# Fitting a helical minibinder to a Calothrix nucleic acid binding protein

The binder covers a largely helical surface on a nucleic acid binding protein from Calothrix sp. PCC 7507. Leucines, an isoleucine and a phenylalanine form a nonpolar patch, accompanied by a histidine, acidic side chains and loops with accessible backbone groups.

Target sequence, possibly one domain of the protein: MKYLFDSNILIYHLRGSLNQRGSDLILEGLTGEGAYSIISKIELLGFNQTPAEEQQARLFLSGLQELELTSDIAEQTIQLRKNYKIKLPDAAN

Starting binder, 67 residues in three helices: QSVREQYLDVLRPLYRKLRRRARERGDEARARRYRRLFRIHRELARRMGERQAARYLEAAKRRLAAQ

A model of the two together, with the target as the first chain:
């Protein structure tokens, strides 16, 4: 698992507005290398949306690994948001 | 052939290779995960606009070539 995605890149996917670089990262994530935090899930699903939009968002998230909110994951998320790129410390995991 | 159909035609062999490699390593849970992920991608592709599908097609081609 290489990537922990924040809510911005996930929102851009759902809007169909990712550029090529973002699409490359999300495709790699959807081939088993991507995760999101429960915080990002709340940000994606916590707005008013149609049932069809919610179903599409939940289907998309089901292609990624959901990470529980722990102190270690929260720290990793903080560092990843600072850098705009999302890499899990795969050497540490 | 539509861009979405081209995308699925690249995804299918990509996920087949990923499943095969997982099984060669004895990781049956990961192989099952790749089968599920292909089905999720197929459903996602049905809702993609043409430009989004084109970007994912290019990403999938690069990923498959790297396998």
């Amino acid at each position: 698992m290489k990537y922990l995605f924040d809510s911005n890149i996930l929102i851009y996917h759902l809007r169909g507005s990712l550029n090529q670089r973002g699409s490359d990262l999300i495709l790699e994530g959807l081939t088993g290398e991507g995760a999101y935090s429960i915080i990002s899930k709340i940000e994606l699903l916590g707005f008013n949306q149609t049932p069809a939009e919610e179903q599409q968002a939940r289907l998309f998230l089901s292609g990624l690994q959901e990470l529980e909110l722990t102190s270690d994951i929260a720290e990793q998320t903080i560092q990843l948001r600072k850098n705009y790129k999302i890499k899990l410390p795969d050497a540490a995991n | 052939q539509s861009v979405r159909e081209q995308y699925l035609d690249v995804l299918r062999p990509l996920y087949r290779k990923l499943r095969r490699r997982a099984r060669e390593r004895g990781d049956e849970a990961r192989a099952r995960r790749y089968r599920r992920l292909f089905r999720i991608h197929r459903e996602l592709a049905r809702r993609m606009g043409e430009r989004q599908a084109a970007r994912y097609l290019e990403a999938a081609k690069r990923r498959l070539a790297a396998q």

All structures and outcomes here are computed predictions, and none comes from an experiment.

Binder helix 1 touches target Leu27, Leu30 and Thr31, helix 2 covers target Leu59 through Gly63, and helix 3 runs from target His13 to Glu28. Each variant is compared with its parent, the best design so far. Target residues are labelled as such; all others belong to the binder.

## Leu37→Ala + Ala60→Asp

Leu37 in helix 2 rests on target Gly63, and Ala60 in helix 3 grazes target Leu27. Predicted binding is greatly reduced. The model cannot place this variant reliably; lost packing and a carboxylate beside a leucine are both plausible causes.

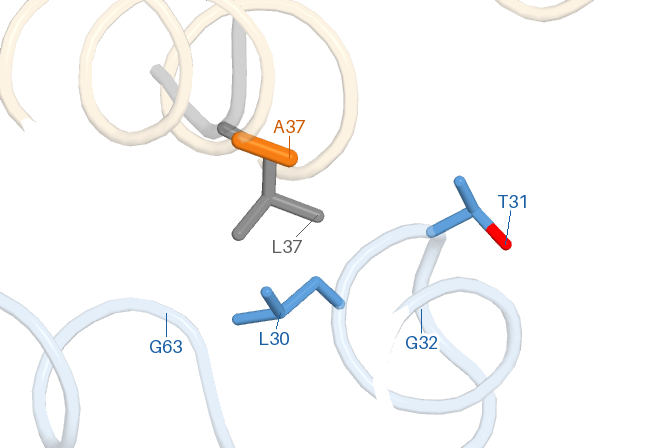
Leu37→Ala laid onto the parent's pose, with the old side chain gray, the new one orange, and target Leu30, Thr31, Gly32 and Gly63 blue. Only one of the repeated predictions is pictured each time, with dashes for its possible hydrogen bonds; the discussion ignores those that don't recur across predictions.

## Leu18→His + Arg55→Ser

Leu18 in helix 1 brushes target Thr31. Arg55 in helix 3 hydrogen-bonds to the backbone of target Leu18 and lies against target Asn19 and Gln20. The variant ranks lower. His18 makes no lasting contact and Ser55 keeps only a backbone bond to target Gln20, suggesting that serine is too short to engage the loop.

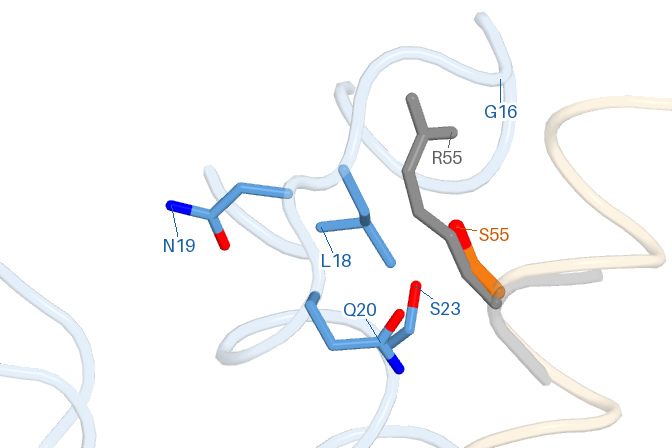
Arg55→Ser beside target Leu18, Asn19 and Gln20.

## Arg47→Gly + Arg63→Leu

Arg47 in helix 2 touches target Gln56, while Arg63 in helix 3 forms a salt bridge with target Glu28. The pair is predicted to be beneficial and is carried forward. Gly47 has no stable contact, and Leu63 meets target Glu28 and Thr31. Nonpolar packing may outweigh the salt bridge, though either change could be responsible.

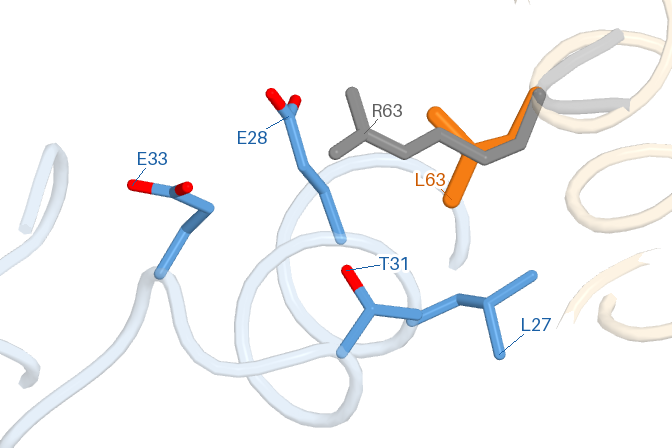
Arg63→Leu near target Leu27, Glu28 and Thr31.

## Leu37→Val + Ala60→Val

Leu37 covers target Gly63, and Ala60 just reaches target Leu27. These changes are expected to reduce affinity. Val37 adds target Leu30 and Val60 presses on target Leu27, but Ile40, Tyr56 and Leu63 lose contacts. The branched side chains may shift the helices.

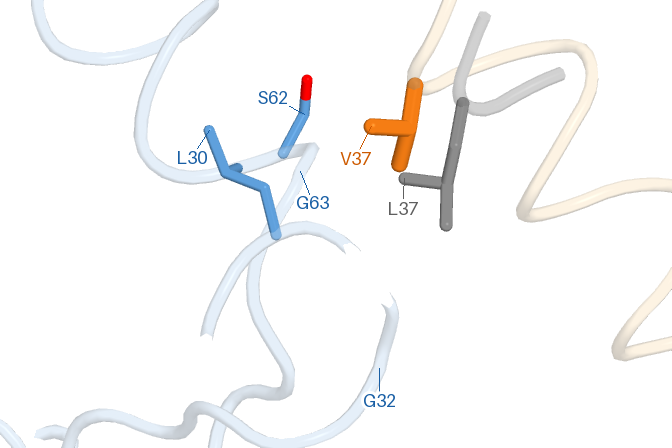
Leu37→Val near target Leu30 and Gly63.

## Leu14→Thr + Leu63→Thr

Leu14 in helix 1 skims target Thr31, and Leu63 sits against target Glu28 and Thr31. By the model, the variant is less likely to bind. Thr14 loses touch and Thr63 only grazes target Leu27, so the smaller, more polar residues probably cover too little surface.

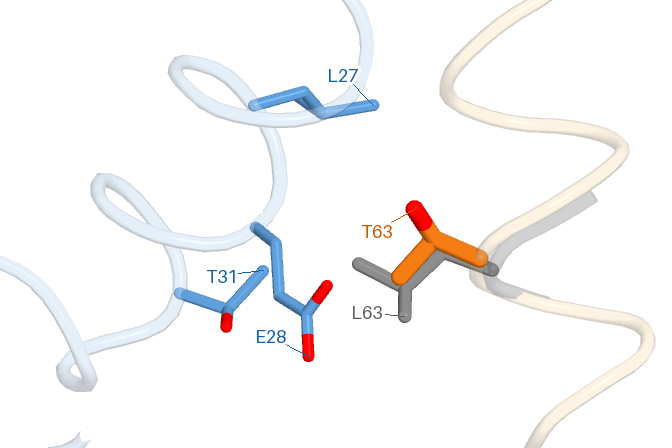
Leu63→Thr beside target Leu27, Glu28 and Thr31.

## Tyr56→Gln + Ala59→Lys

In helix 3, Tyr56 hydrogen-bonds to target His13 and contacts target Ser23, Ile26 and Leu27, while Ala59 fits against target Asp24 and Leu27. The pair is predicted to be strongly deleterious. No dependable binding mode emerges. Glutamine may replace the ring poorly, and lysine may not fit alanine's space.

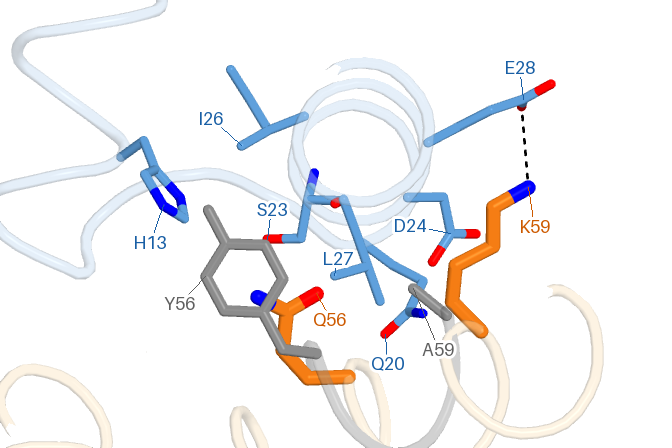
Tyr56→Gln + Ala59→Lys with target His13, Ser23, Asp24 and Leu27.

## Leu44→Ala + Arg55→Val

Leu44 in helix 2 nestles among target Leu30, Leu59 and Phe60; Arg55 bonds to the backbone of target Leu18. The variant ranks far lower. Ala44 merely brushes target Gln56, and Val55 holds only target Gln20. Losing hydrophobic packing and the loop bond together likely explains the drop.

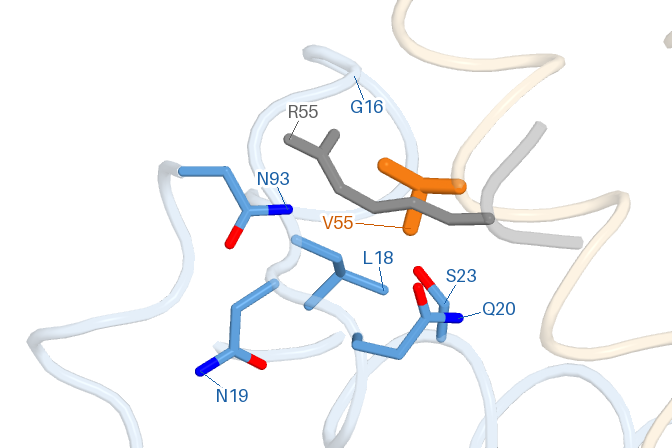
Arg55→Val beside target Leu18, Asn19 and Gln20.

## Leu44→Tyr + Gln52→Leu

Leu44 occupies the patch around target Phe60, while Gln52 in helix 3 hydrogen-bonds to the backbone and side chain of target His13. Predicted binding is sharply reduced. Tyr44 retains target Leu59 and Phe60 and bonds to target His13, which Leu52 scarcely reaches. The tyrosine may crowd the site or fail to replace glutamine's bonds.

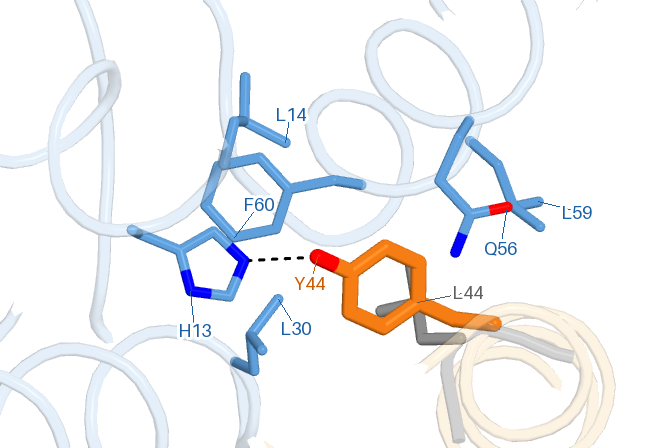
Leu44→Tyr among target His13, Gln56, Leu59 and Phe60.

## Leu44→Thr + Arg55→Gln

Leu44 contacts target Leu30, Leu59 and Phe60, and Arg55 follows target Leu18 through Gln20. Affinity is expected to fall. Gln55 preserves the loop hydrogen bond, but Thr44 makes only glancing contacts and Gln52 loses a bond to target His13. Poorer packing at position 44 is a plausible cause.

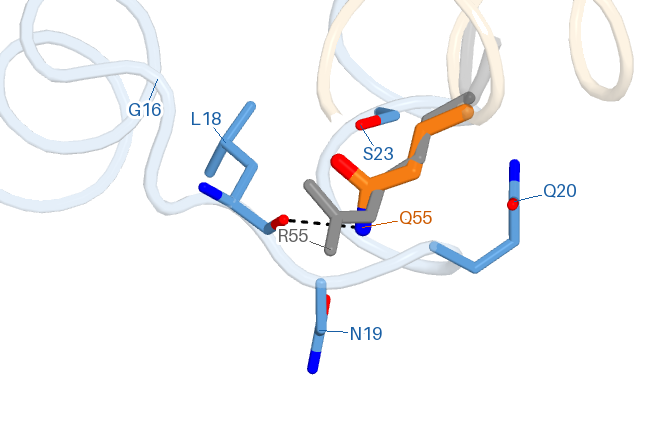
Arg55→Gln beside target Leu18, Asn19 and Gln20.

## Ala59→Asn + Leu63→Phe

Ala59 faces target Asp24 and Leu27; a turn later, Leu63 meets target Glu28 and Thr31. The model finds this variant much less likely to bind. Its placement is uncertain, perhaps because added bulk keeps helix 3 from lying close.

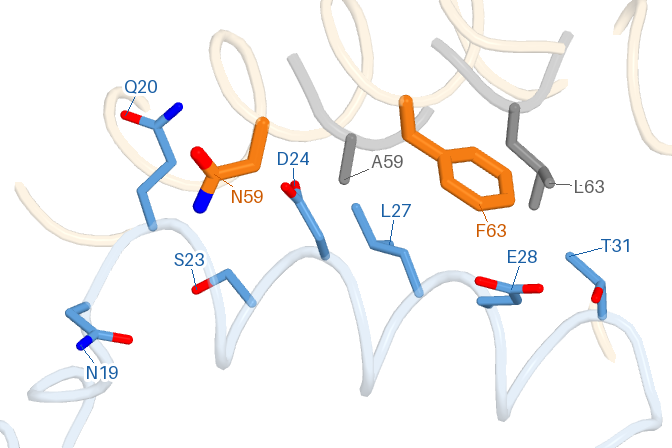
Ala59→Asn + Leu63→Phe with target Asp24, Leu27, Glu28 and Thr31.

## Tyr15→Phe + Tyr56→Met

Tyr15 in helix 1 bonds to the backbone of target Leu30 and touches target Thr31. Tyr56 bonds to target His13 and lies across target Ser23, Ile26 and Leu27. Predicted binding is improved, and this variant becomes the parent. Both hydroxyl bonds disappear, yet Phe15 retains target Thr31 and Met56 retains target His13, Ser23 and Leu27. Those bonds may not repay the cost of shedding water, although neither change is tested alone.

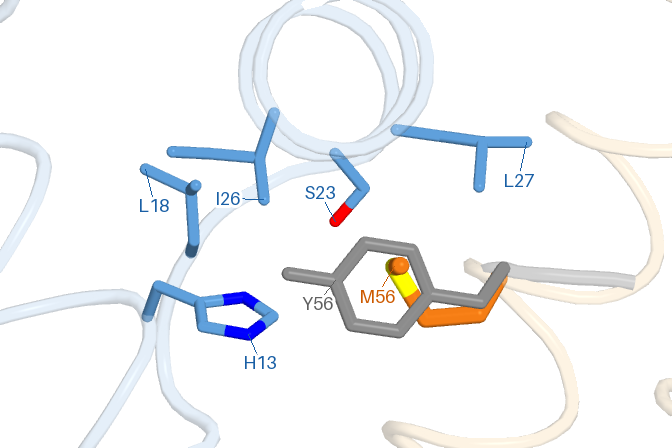
Tyr56→Met among target His13, Ser23, Ile26 and Leu27.

## His41→Thr + Met56→Tyr

His41 in helix 2 leans on target Leu30 and bonds to its backbone; Met56 spans target His13, Ser23 and Leu27. The pair is predicted to be neutral, so the parent stays. Thr41 largely withdraws, while Tyr56 regains its bond to target His13. The effects may be small or may cancel.

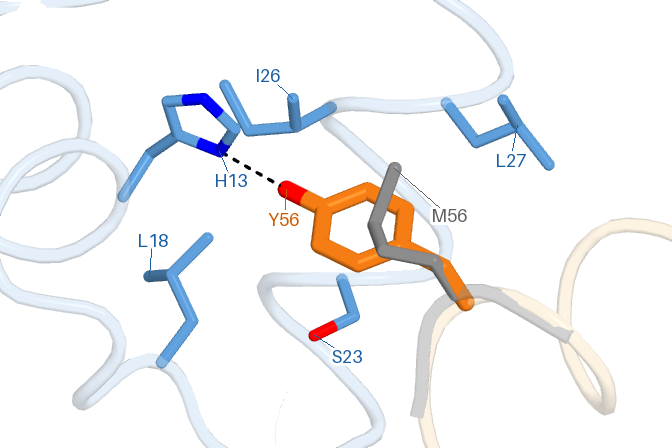
Met56→Tyr among target His13, Ser23, Ile26 and Leu27.

## Arg51→Glu + Met56→Tyr

Arg51 in helix 3 has no regular target partner, whereas Met56 touches target His13, Ser23 and Leu27. The variant ranks about level and is not kept. Glu51 stays free, and Tyr56 again bonds to target His13. Methionine and tyrosine appear similarly suitable here.

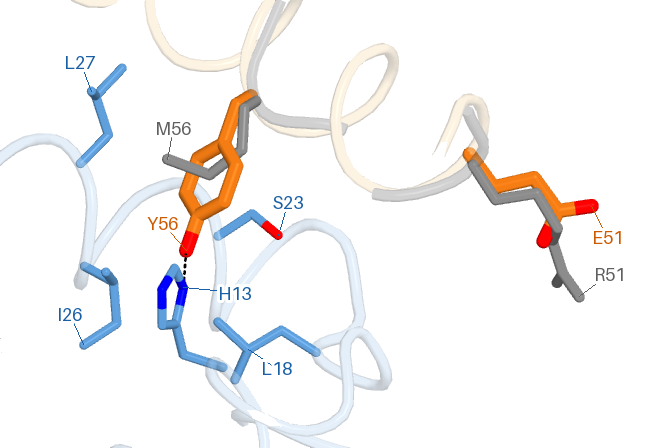
Arg51→Glu + Met56→Tyr with target His13, Ser23 and Leu27.

## Ile40→Val + Leu63→Gln

Ile40 in helix 2 rests on target Leu59 and Gly63, and Leu63 now lies on target Leu27. Predicted binding is essentially unchanged, and the parent remains. Val40 makes lighter contact, while Gln63 reaches target Leu27 and Glu28. Glutamine's methylenes may stand in for leucine.

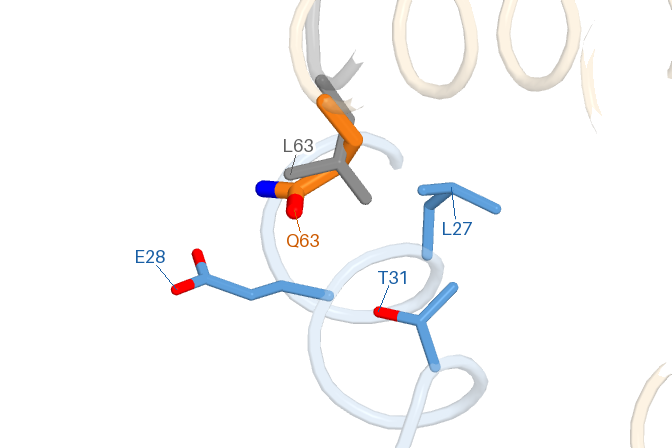
Leu63→Gln beside target Leu27, Glu28 and Thr31.

## Tyr7→Asp + Leu37→Phe

Tyr7 in helix 1 covers target Leu27, and Leu37 touches target Thr31 and Gly63. The changes are expected to reduce affinity greatly. Asp7 disengages, Phe37 settles on target Leu27, Leu30 and Thr31, and His41 loses its hydrogen bond. Either a charge near the nonpolar patch or displacement by the new ring could contribute.

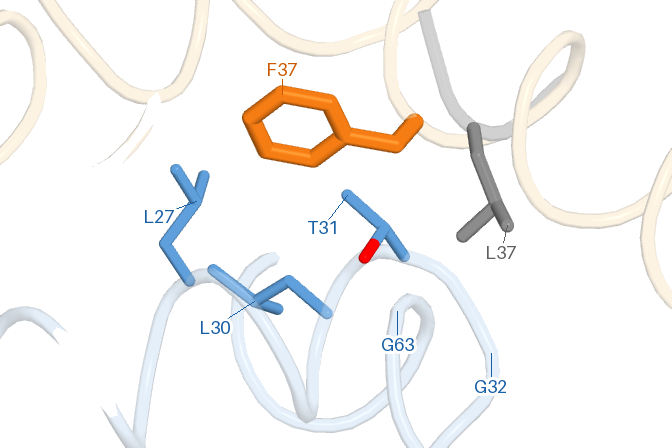
Leu37→Phe near target Leu27, Leu30, Thr31 and Gly63.

## Leu37→Ala + Glu58→Tyr

Leu37 bridges target Thr31 and Gly63, while Glu58 in helix 3 skims target Gln20. The combination is predicted to be deleterious. Tyr58 lies against target Gln20, but Ala37 hardly reaches target Leu30 and His41 loses its bond. The added contact apparently cannot offset the gap.

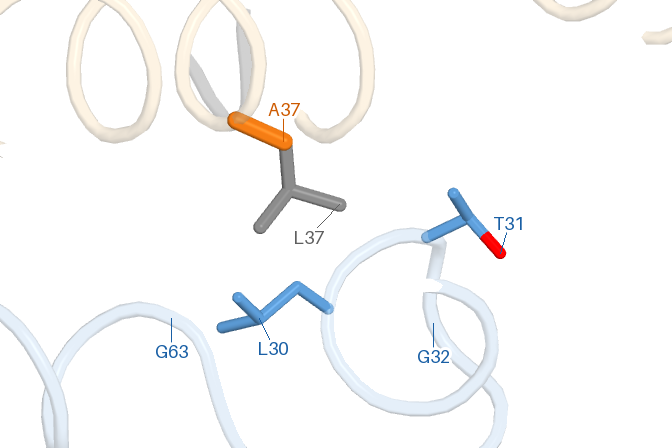
Leu37→Ala near target Leu30, Thr31 and Gly63.

## Glu43→Trp + Ala60→Met

Glu43 in helix 2 brushes target Gln56 and Leu59, as Ala60 does target Leu27. The variant ranks much lower. Trp43 engages target Leu59, Met60 engages target Leu27, and Leu44 loses a backbone bond to target Gln56. Neutral variants lose that bond too, so the contacts leave this result unexplained.

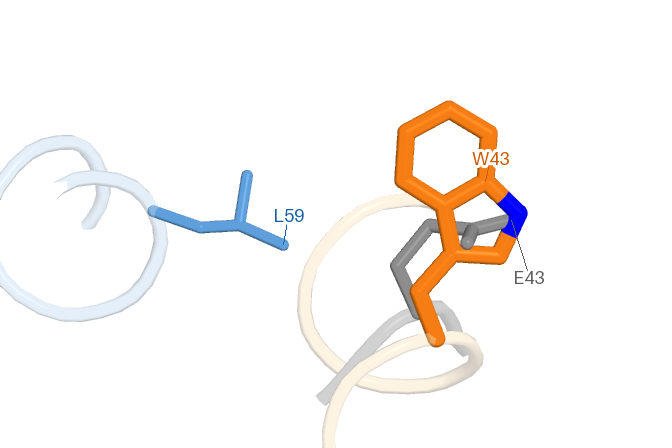
Glu43→Trp beside target Leu59.

## Arg33→Asn + Leu63→Ile

Arg33 in helix 2 grazes target Gly32, and Leu63 contacts target Leu27. Expected affinity is about the same, and the parent is retained. Asn33 has no steady partner, while Ile63 touches target Leu27 and Glu28. Arg33 seems dispensable, and isoleucine an adequate substitute for leucine.

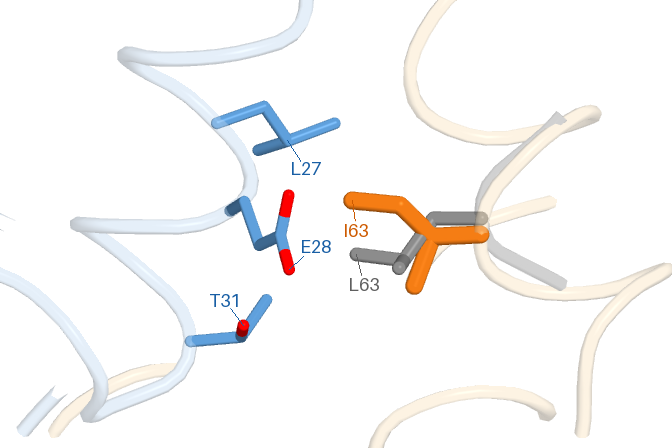
Leu63→Ile beside target Leu27, Glu28 and Thr31.

## Leu11→Val + Leu37→Phe

Leu11 in helix 1 just reaches target Leu27; Leu37 sits on target Thr31 and Gly63. The changes are predicted to be neutral and are not carried forward. Val11 loses contact, while Phe37 keeps leucine's partners and adds target Gly32. A ring can apparently fit here, which casts suspicion on Tyr7→Asp in the earlier pairing.

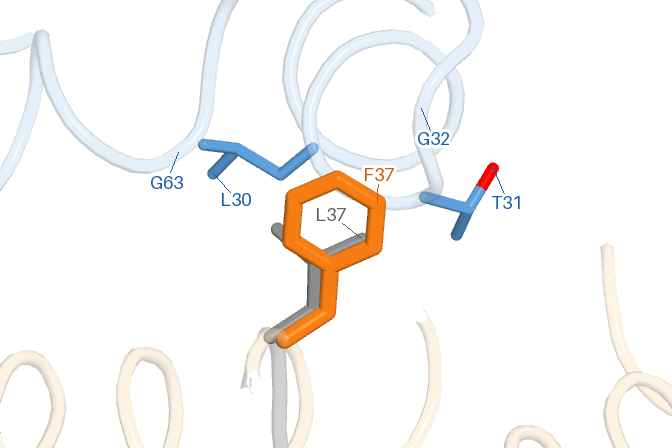
Leu37→Phe near target Thr31, Gly32 and Gly63.

## What this target wants from a binder

The best design carries Tyr15→Phe + Arg47→Gly + Tyr56→Met + Arg63→Leu. It ranks higher than the starting binder, and its interface is predicted with confidence.

Final sequence: QSVREQYLDVLRPLFRKLRRRARERGDEARARRYRRLFRIHRELARGMGERQAARMLEAAKRLLAAQ

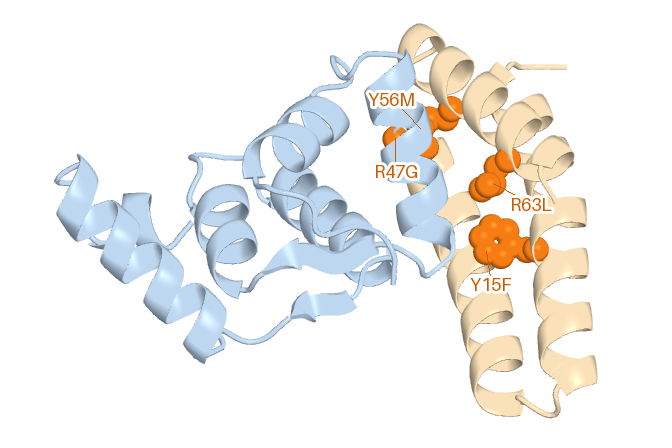
The final complex, with the target pale blue, the binder pale orange and the changed side chains as orange spheres.

The predictions favor close nonpolar coverage of target Leu27, Thr31, Leu59 and Phe60. This comes from aromatic residues at binder positions 7 and 15, leucine at 44, and methionine or tyrosine at 56. Position 37 suits leucine, or phenylalanine in some settings, and 40 accepts isoleucine or valine. Leucine, isoleucine and glutamine all serve at 63.

The favored designs also keep polar side chains that reach the target backbone, Gln52 to target His13 and Arg55 to target Leu18. Arg62 pairs with target Asp24, though no variant tests it. The hydroxyl bonds at 15 and 56 and the salt bridge to target Glu28 appear unnecessary.

The predictions disfavor shrinking 37 or 44, short side chains at 55, aspartate at 7, and anything larger than alanine among the residues tried at 59 and 60. Because every change comes paired with another, these preferences remain inferences.